User: The target is the HI0074 family nucleotidyltransferase substrate-binding subunit from a Bdellovibrionales bacterium, and the sequence here may be one domain of it. The binder is a 63-residue minibinder.
Target sequence: MAKVSLIEYEKALSTLNESLELYRNSGSGSVEQRAFRDTCIQRFEFCVELAWKVSKKVMGTGSTAPKMVIREMAQNNFIDNPQLWLSFVDARNKSSHTYDEDIAAEVFTVVKMFPQEGVRLLESLKAR
Starting binder: KKKKRKLLAKLVRIINRITRFIWHYFTPHNDDGDDDDDDTDVFISLLLDFQKIFFPFLSQILQ

Computed backbone of the complex, before any changes:
């Protein structure tokens, strides 16, 4: 039985945390802070995509819709909060509209919640 | 006047725009249904490696 690689997902999580640190260390309201926020949103998108796809491979499911895979992740006890994960998908879908400052700020509040949940998923996947 | 900060922000925005363009080009046009999702994982990894070339340098400029 072939093992599913988690390296790409781990890398994506690491890069999201790096960009969140750059964001936190930049001056409030600065032009570089807004640029790092966009980096965070982009890396969040990668994390969400990898999270459900790597989980799909671990579960061996044929589901191709991210929200369906997330519900299956909850059913298999990889995640405890499927509603939050569904909101991650919704935030990813809004990311193409983050040229709008209000949407970018809204999406970013969700992005900040991802690292804890993303690490929890990684740990669950490694235990299986 | 901190011209380095404005240059940093511009470089980060350019890198993000290039990455987002490449990501969008490969992801939403893949609707055949028999594509291998393993290529997506490798593709994301390569994009992140490309960005990492610039981020340690950018981090030093902020100091």
């Amino acid at each position: 039985m072939a093992k599913v690689s988690l390296i790409e997902y781990e890398k994506a999580l690491s890069t999201l945390n790096e960009s969140l640190e750059l964001y936190r260390n930049s001056g409030s309201g600065s032009v570089e802070q807004r640029a790092f926020r966009d980096t965070c949103i982009q890396r969040f998108e990668f994390c969400v995509e990898l999270a459900w796809k790597v989980s799909k491979k671990v579960m061996g499911t044929g589901s191709t819709a991210p929200k369906m895979v997330i519900r299956e992740m909850a059913q298999n006890n990889f995640i405890d909060n499927p509603q939050l994960w569904l909101s991650f998908v919704d935030a990813r879908n809004k990311s193409s509209h983050t040229y709008d400052e209000d949407i970018a700020a809204e999406v970013f509040t969700v992005v900040k919640m991802f690292p804890q949940e993303g690490v929890r998923l990684l740990e669950s996947l490694k235990a299986r | 006047k901190k011209k380095k900060r404005k240059l940093l922000a511009k470089l980060v925005r350019i890198i993000n725009r290039i990455t987002r363009f490449i990501w969008h080009y490969f992801t939403p046009h893949n609707d055949d249904g028999d594509d291998d999702d393993d290529d997506t994982d490798v593709f994301i990894s390569l994009l992140l490696d490309f960005q990492k070339i610039f981020f340690p340098f950018l981090s030093q400029i902020l100091q």
What does the site look like?

Advisor: Everything here, structures and outcomes alike, comes from computation; no assay has measured whether any of these designs binds. The site is a surface of target helices. Its greasy part includes A12, V31, A35, F36, F46 and L50. Around that lie acidic residues (E8, E18, E32, E45, E49) and basic ones (K11, R34, R37, R43, K53, K57).

The binder lays two helices across it. On helix 1, binder A9 and V12 pack against target V31, A35 and F36, while binder R20 forms a salt bridge with target E45. On helix 2, binder I44 and L48 cover target F46 and its neighbours, and binder D38 and D49 pair with target K57 and K11.

User: Start with W23Y/K52Q. What happens?

Advisor: Predicted binding is improved, so this becomes the working design. On helix 1, binder W23 packs on target F46 and E49; the smaller Y23 keeps the F46 contact and stays aromatic. On helix 2, binder Q52 touches target T15 just as K52 did, but without the positive charge. Binder S45 also gains a contact with target E8. The two mutations come together, so neither can be given the credit.

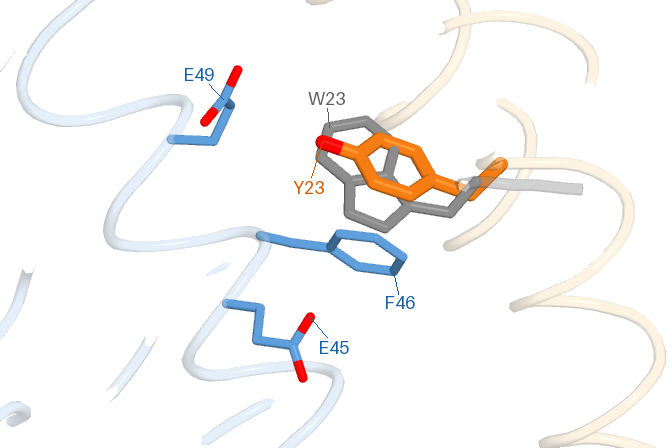
W23Y beside target residues E45, F46 and E49, with the old side chain in gray, the new one in orange and the target's residues in blue. Throughout, dashed lines are the polar contacts of just the one model drawn; a bond that most other predictions lack is treated as absent in the text.

User: Next, F55R, near the end of helix 2.

Advisor: This one also has improved predicted binding, and R55 is carried forward. Binder F55 packs on target L22 and T39. R55 turns to target E18 instead, packing on it and forming a salt bridge. The pairing of opposite charges plausibly helps in this background. Binder L48 also picks up a contact with target R43.

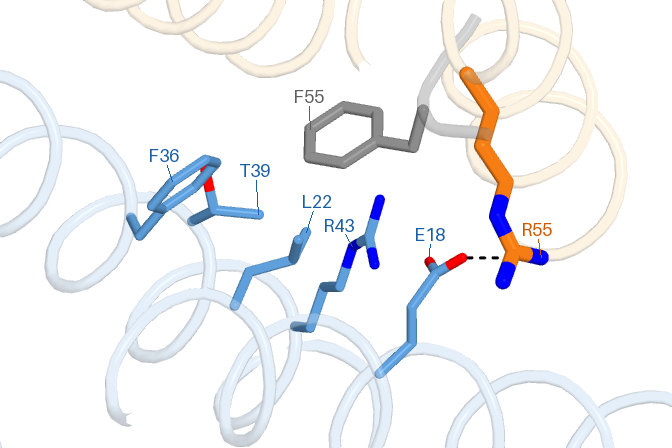
F55R, with target residues E18, L22, F36, T39 and R43.

User: What about R5K/L47E?

Advisor: Predicted binding is reduced, and the working design stays as it was. Binder R5 packs on target E32 and forms a salt bridge with it; K5 keeps only a marginal contact. Binder L47 has slight contact with target F46, and E47 packs on it more fully. The whole predicted pose moves, though: binder V12 loses target F36, and N16 loses its hydrogen bonds to target D38 and Q42. A charged E47 beside an aromatic ring may be a poor match, but the pair doesn't show which mutation does the harm.

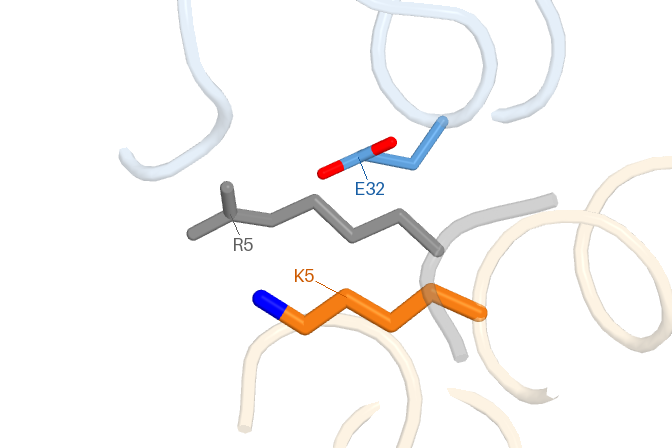
R5K, with target residue E32.

User: And R5K/T19V?

Advisor: Predicted binding is strongly reduced, so this is set aside. Binder K5 still packs on target E32 but loses the salt bridge. Binder V19 packs on target Q42 and F46, the same two residues T19 touches. Elsewhere, binder D37 loses its packing and salt bridge with target K53, and N16 loses its hydrogen bond to target D38. New contacts, including a hydrogen bond from binder R20 to the backbone of target S95, don't make up for it. The damage can't be assigned to either mutation from this design alone.

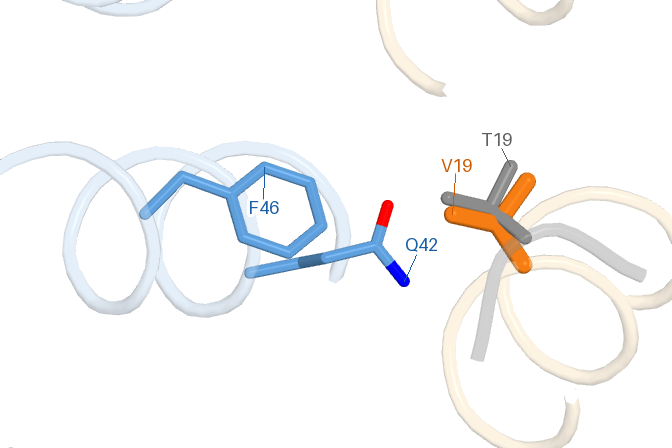
T19V, with target residues Q42 and F46.

User: Now D41A, on helix 2.

Advisor: Predicted binding is improved, and A41 joins the working design. Binder D41 forms a salt bridge with target K57 but also sits close to target E8, which carries the same charge. A41 gives up the salt bridge and still packs on E8. Relief from that repulsion is a likely reason, and it would have to outweigh the lost pairing with K57.

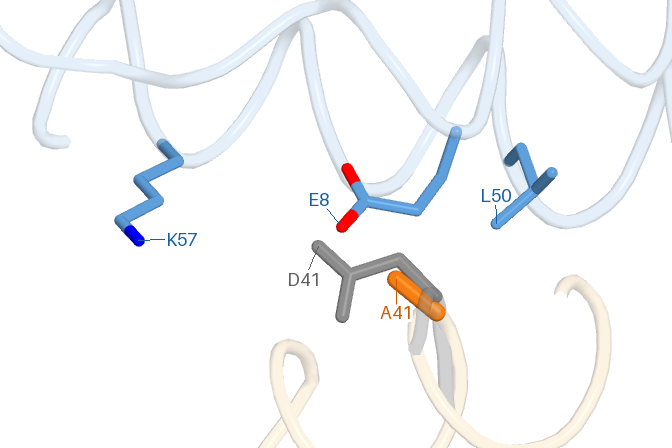
D41A, with target residues E8, L50 and K57.

User: How does L48M do?

Advisor: Badly: predicted binding is strongly reduced, and L48 stays. Binder L48 packs on target A12, T15, R43 and F46. M48 keeps A12 and F46, gains K11, and loses T15 and R43. Both side chains are hydrophobic, so the change is mainly one of shape, and leucine may simply fit this spot better. The contacts alone don't account for so large a drop.

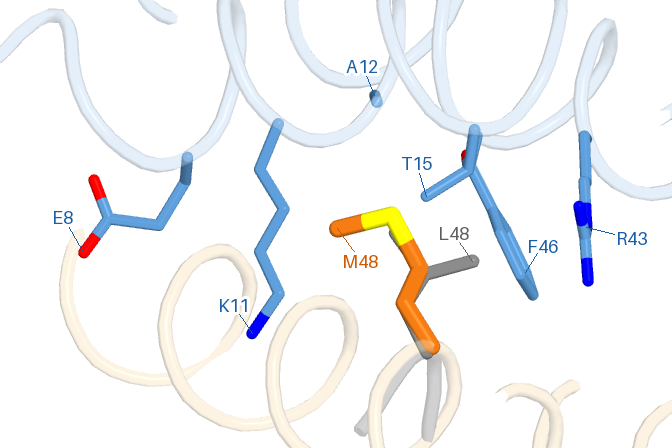
L48M, with target residues E8, K11, A12, T15, R43 and F46.

User: Would A41L, a larger side chain at the same position as the earlier alanine, change anything?

Advisor: Predicted binding is essentially unchanged, so A41 is kept. Binder A41 packs on target E8; L41 does too and adds target L50, while binder T40 gains a contact with target K53. The extra hydrophobic contact seems to bring little net benefit, perhaps because alanine already removes the unfavourable charge.

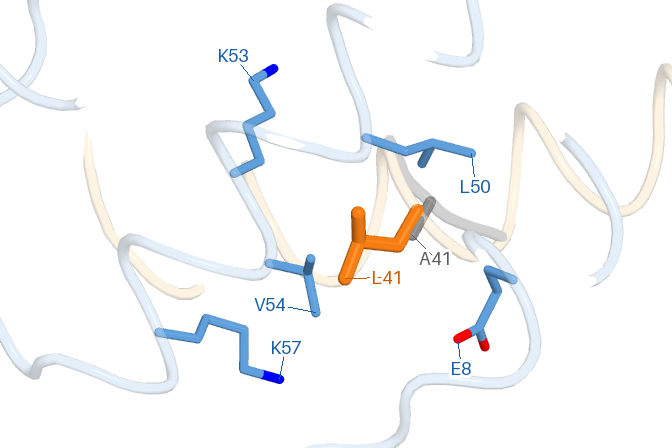
A41L, with target residues E8, L50, K53, V54 and K57.

User: Then L8I/H24Y, both on helix 1.

Advisor: There is no real change in predicted binding, and the working design stands. Binder L8 only grazes target F36, and I8 is just as lightly placed, near E32 and F36. Binder H24 has no steady contact with the target, whereas Y24 forms a hydrogen bond to target E45. That added bond doesn't show up as a gain, and since the mutations are paired, a small benefit from one could be hidden by a small cost from the other.

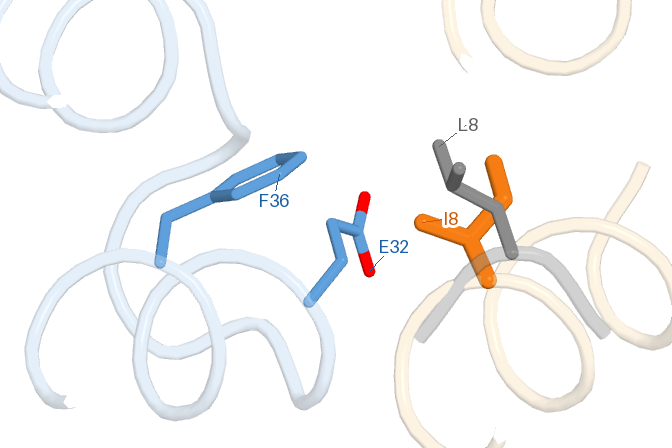
L8I, with target residues E32 and F36.

User: D38V removes a charge from helix 2. What is the result?

Advisor: Predicted binding stays about level, and D38 is retained. Binder D38 has a salt bridge with target K57; V38 has no steady contact at all. Binder D37 also loses its salt bridge with target K53. One would expect a cost from those losses, and the contacts don't explain why none appears. These salt bridges may contribute little on balance.

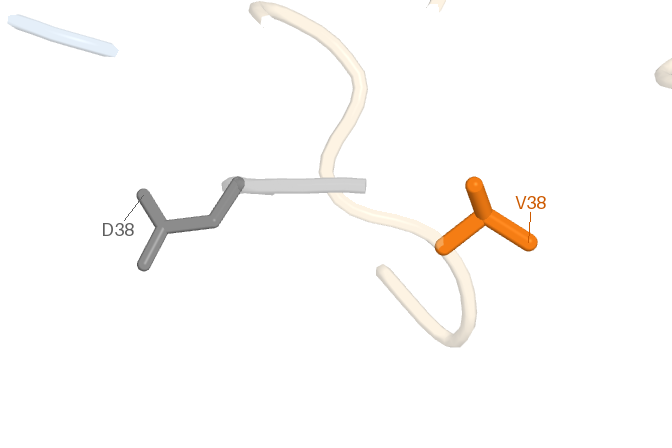
D38V, with the old binder laid onto the new pose and no target residue close enough to be drawn.

User: Next is T19S/R20Q.

Advisor: Predicted binding is reduced, so neither mutation is kept. Binder T19 packs on target Q42 and F46, but the smaller S19 only brushes Q42. Binder R20 lies at the edge of target D38 and Q42; Q20 makes a hydrogen bond to Q42 but has no positive charge. Lost packing at position 19 is a reasonable suspect, though the change at position 20 could also contribute.

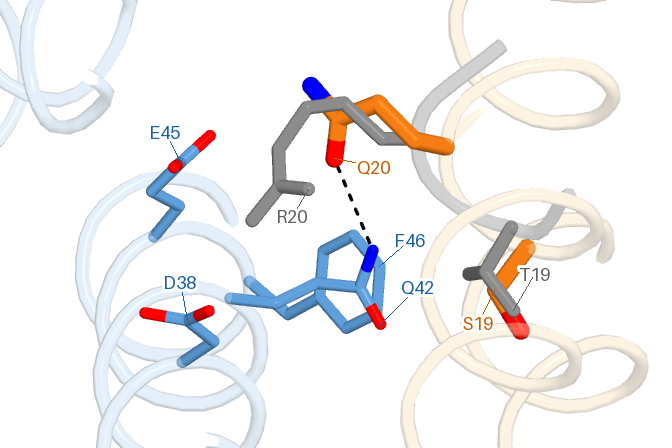
T19S/R20Q, with target residues D38, Q42, E45 and F46.

User: What does T19V do by itself?

Advisor: Predicted binding is reduced here too, and T19 remains. Binder V19 packs on target Q42 and F46 exactly as T19 does, so the listed contacts don't explain the loss. Valine is close to threonine in size but lacks its hydroxyl group, so a preference for some polarity here is possible. No hydrogen bond from T19 is seen that would confirm it.

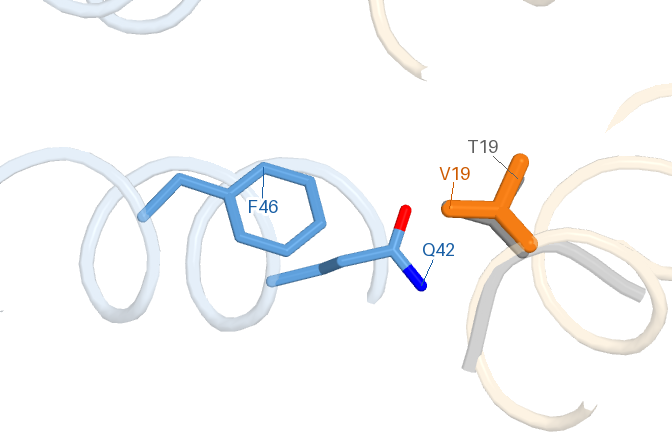
T19V in the working design, with target residues Q42 and F46.

User: And R5M/Y23N?

Advisor: Predicted binding is about the same, and the working design doesn't change. Binder M5 still packs on target E32 but can't form R5's salt bridge. Binder Y23 packs on target F46, while N23 hardly reaches it. Binder L47 gains a contact with F46, which may offset part of what is lost. The pair as a whole is tolerated; the separate effects stay hidden.

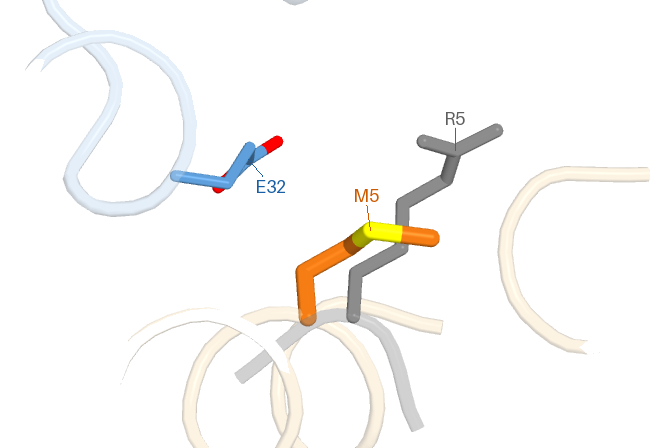
R5M, with target residue E32.

User: Position 19 again, now as T19I.

Advisor: Predicted binding is strongly reduced, and T19 is kept. Binder I19 packs on the same target residues, Q42 and F46. Around it, binder V12 loses target F36 and R55 loses its packing on target E18, while binder R13 gains a salt bridge with target D38. Isoleucine is larger than threonine and has no hydroxyl, so either bulk or lost polarity could be responsible.

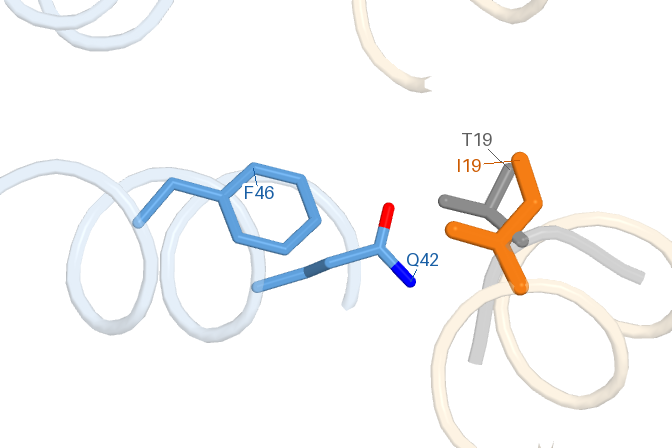
T19I, with target residues Q42 and F46.

User: How about K1S/N16L?

Advisor: Predicted binding is improved, and both mutations enter the working design. Binder position 1 has no steady target contact before or after. Binder N16 hydrogen-bonds to target T39 and to the backbone of target A35. L16 gives those up, packs on target D38, T39 and Q42, and keeps the hydrogen bond that its own backbone makes to Q42. Trading polar contacts for hydrophobic packing may help, and position 16 is the one at the interface, but N16L isn't tested alone.

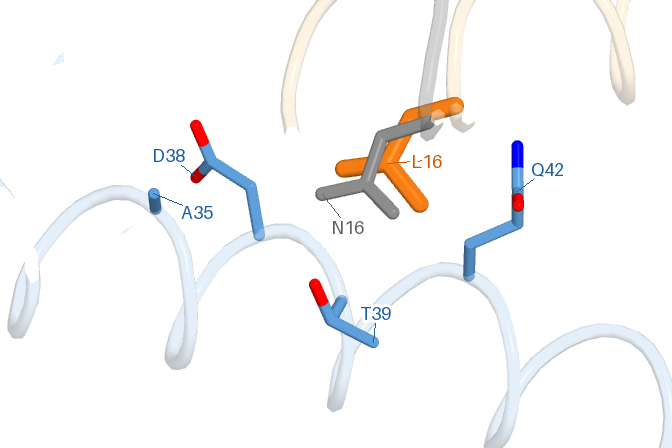
N16L, with target residues A35, D38, T39 and Q42.

User: Now I44D, in the middle of helix 2.

Advisor: Predicted binding is strongly reduced, and I44 stays. Binder I44 packs on target F46, E49 and L50. The placement of D44 is too uncertain for its contacts to be read. Putting a negative charge where a hydrophobic side chain meets F46 and L50, with acidic E49 alongside, is a likely cause.

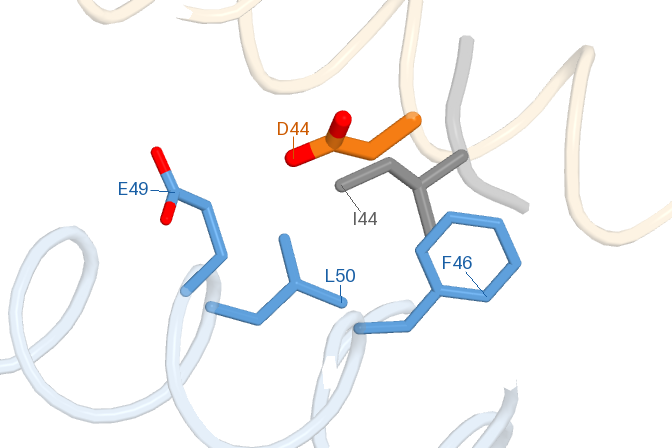
I44D, with target residues F46, E49 and L50.

User: And R55F, which puts phenylalanine back at position 55?

Advisor: Predicted binding is essentially unchanged, so R55 is kept. Binder F55 packs on target L22 and T39, in place of R55's packing and salt bridge with E18. Binder Q52 gains target T15, while D38 loses its packing on target K57. In this background, hydrophobic packing and charge pairing seem to be about equally good answers at this position.

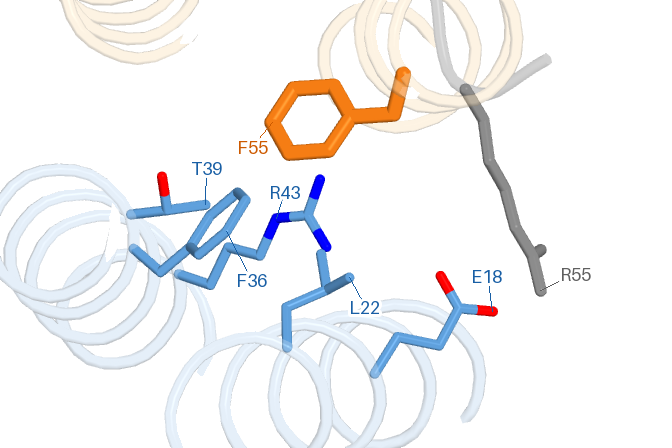
R55F, with target residues E18, L22, F36, T39 and R43.

User: So which design is the overall best, and how does it compare with the start?

Advisor: It is the working design that came out of K1S/N16L, carrying K1S, N16L, W23Y, D41A, K52Q and F55R. Its predicted binding is strongly improved over the starting design, and its modelled interface is confident.
Final binder: SKKKRKLLAKLVRIILRITRFIYHYFTPHNDDGDDDDDDTAVFISLLLDFQQIFRPFLSQILQ

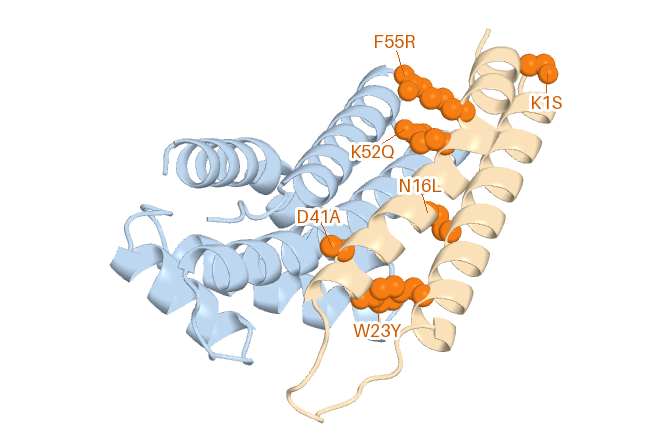
The whole final complex, with the target in pale blue, the binder in pale orange and the side chains that differ from the start as orange spheres.

User: What does this target want from a binder?

Advisor: The predictions favor a hydrophobic centre on helix 2. Position 44 needs a greasy side chain against target F46 and L50, and aspartate there is costly. Position 48 favors leucine over methionine, against target A12, T15 and F46.

On helix 1, position 19 favors threonine. Valine and isoleucine both lower predicted binding, and serine does so when paired with R20Q. Leucine at 16 looks favorable for packing on target D38, T39 and Q42, with the reservation that it arrived alongside K1S.

Near target E8, avoid a negative charge at position 41: alanine is better than aspartate, and leucine does no better than alanine. Position 55 is flexible, since arginine facing target E18 and phenylalanine facing L22 and T39 come out alike in the later background, although arginine was better earlier.

Not every salt bridge is worth defending. Losing D38's link to target K57 costs nothing noticeable, and R5's link to target E32 can go when methionine is paired with Y23N. The two designs with lysine at 5 do worse, but each carries a second mutation. Tyrosine at 23 and glutamine at 52 are a favorable pair whose separate shares are unknown. The safest course the predictions support is to protect the packing around target F46 first, then adjust charges at the edges.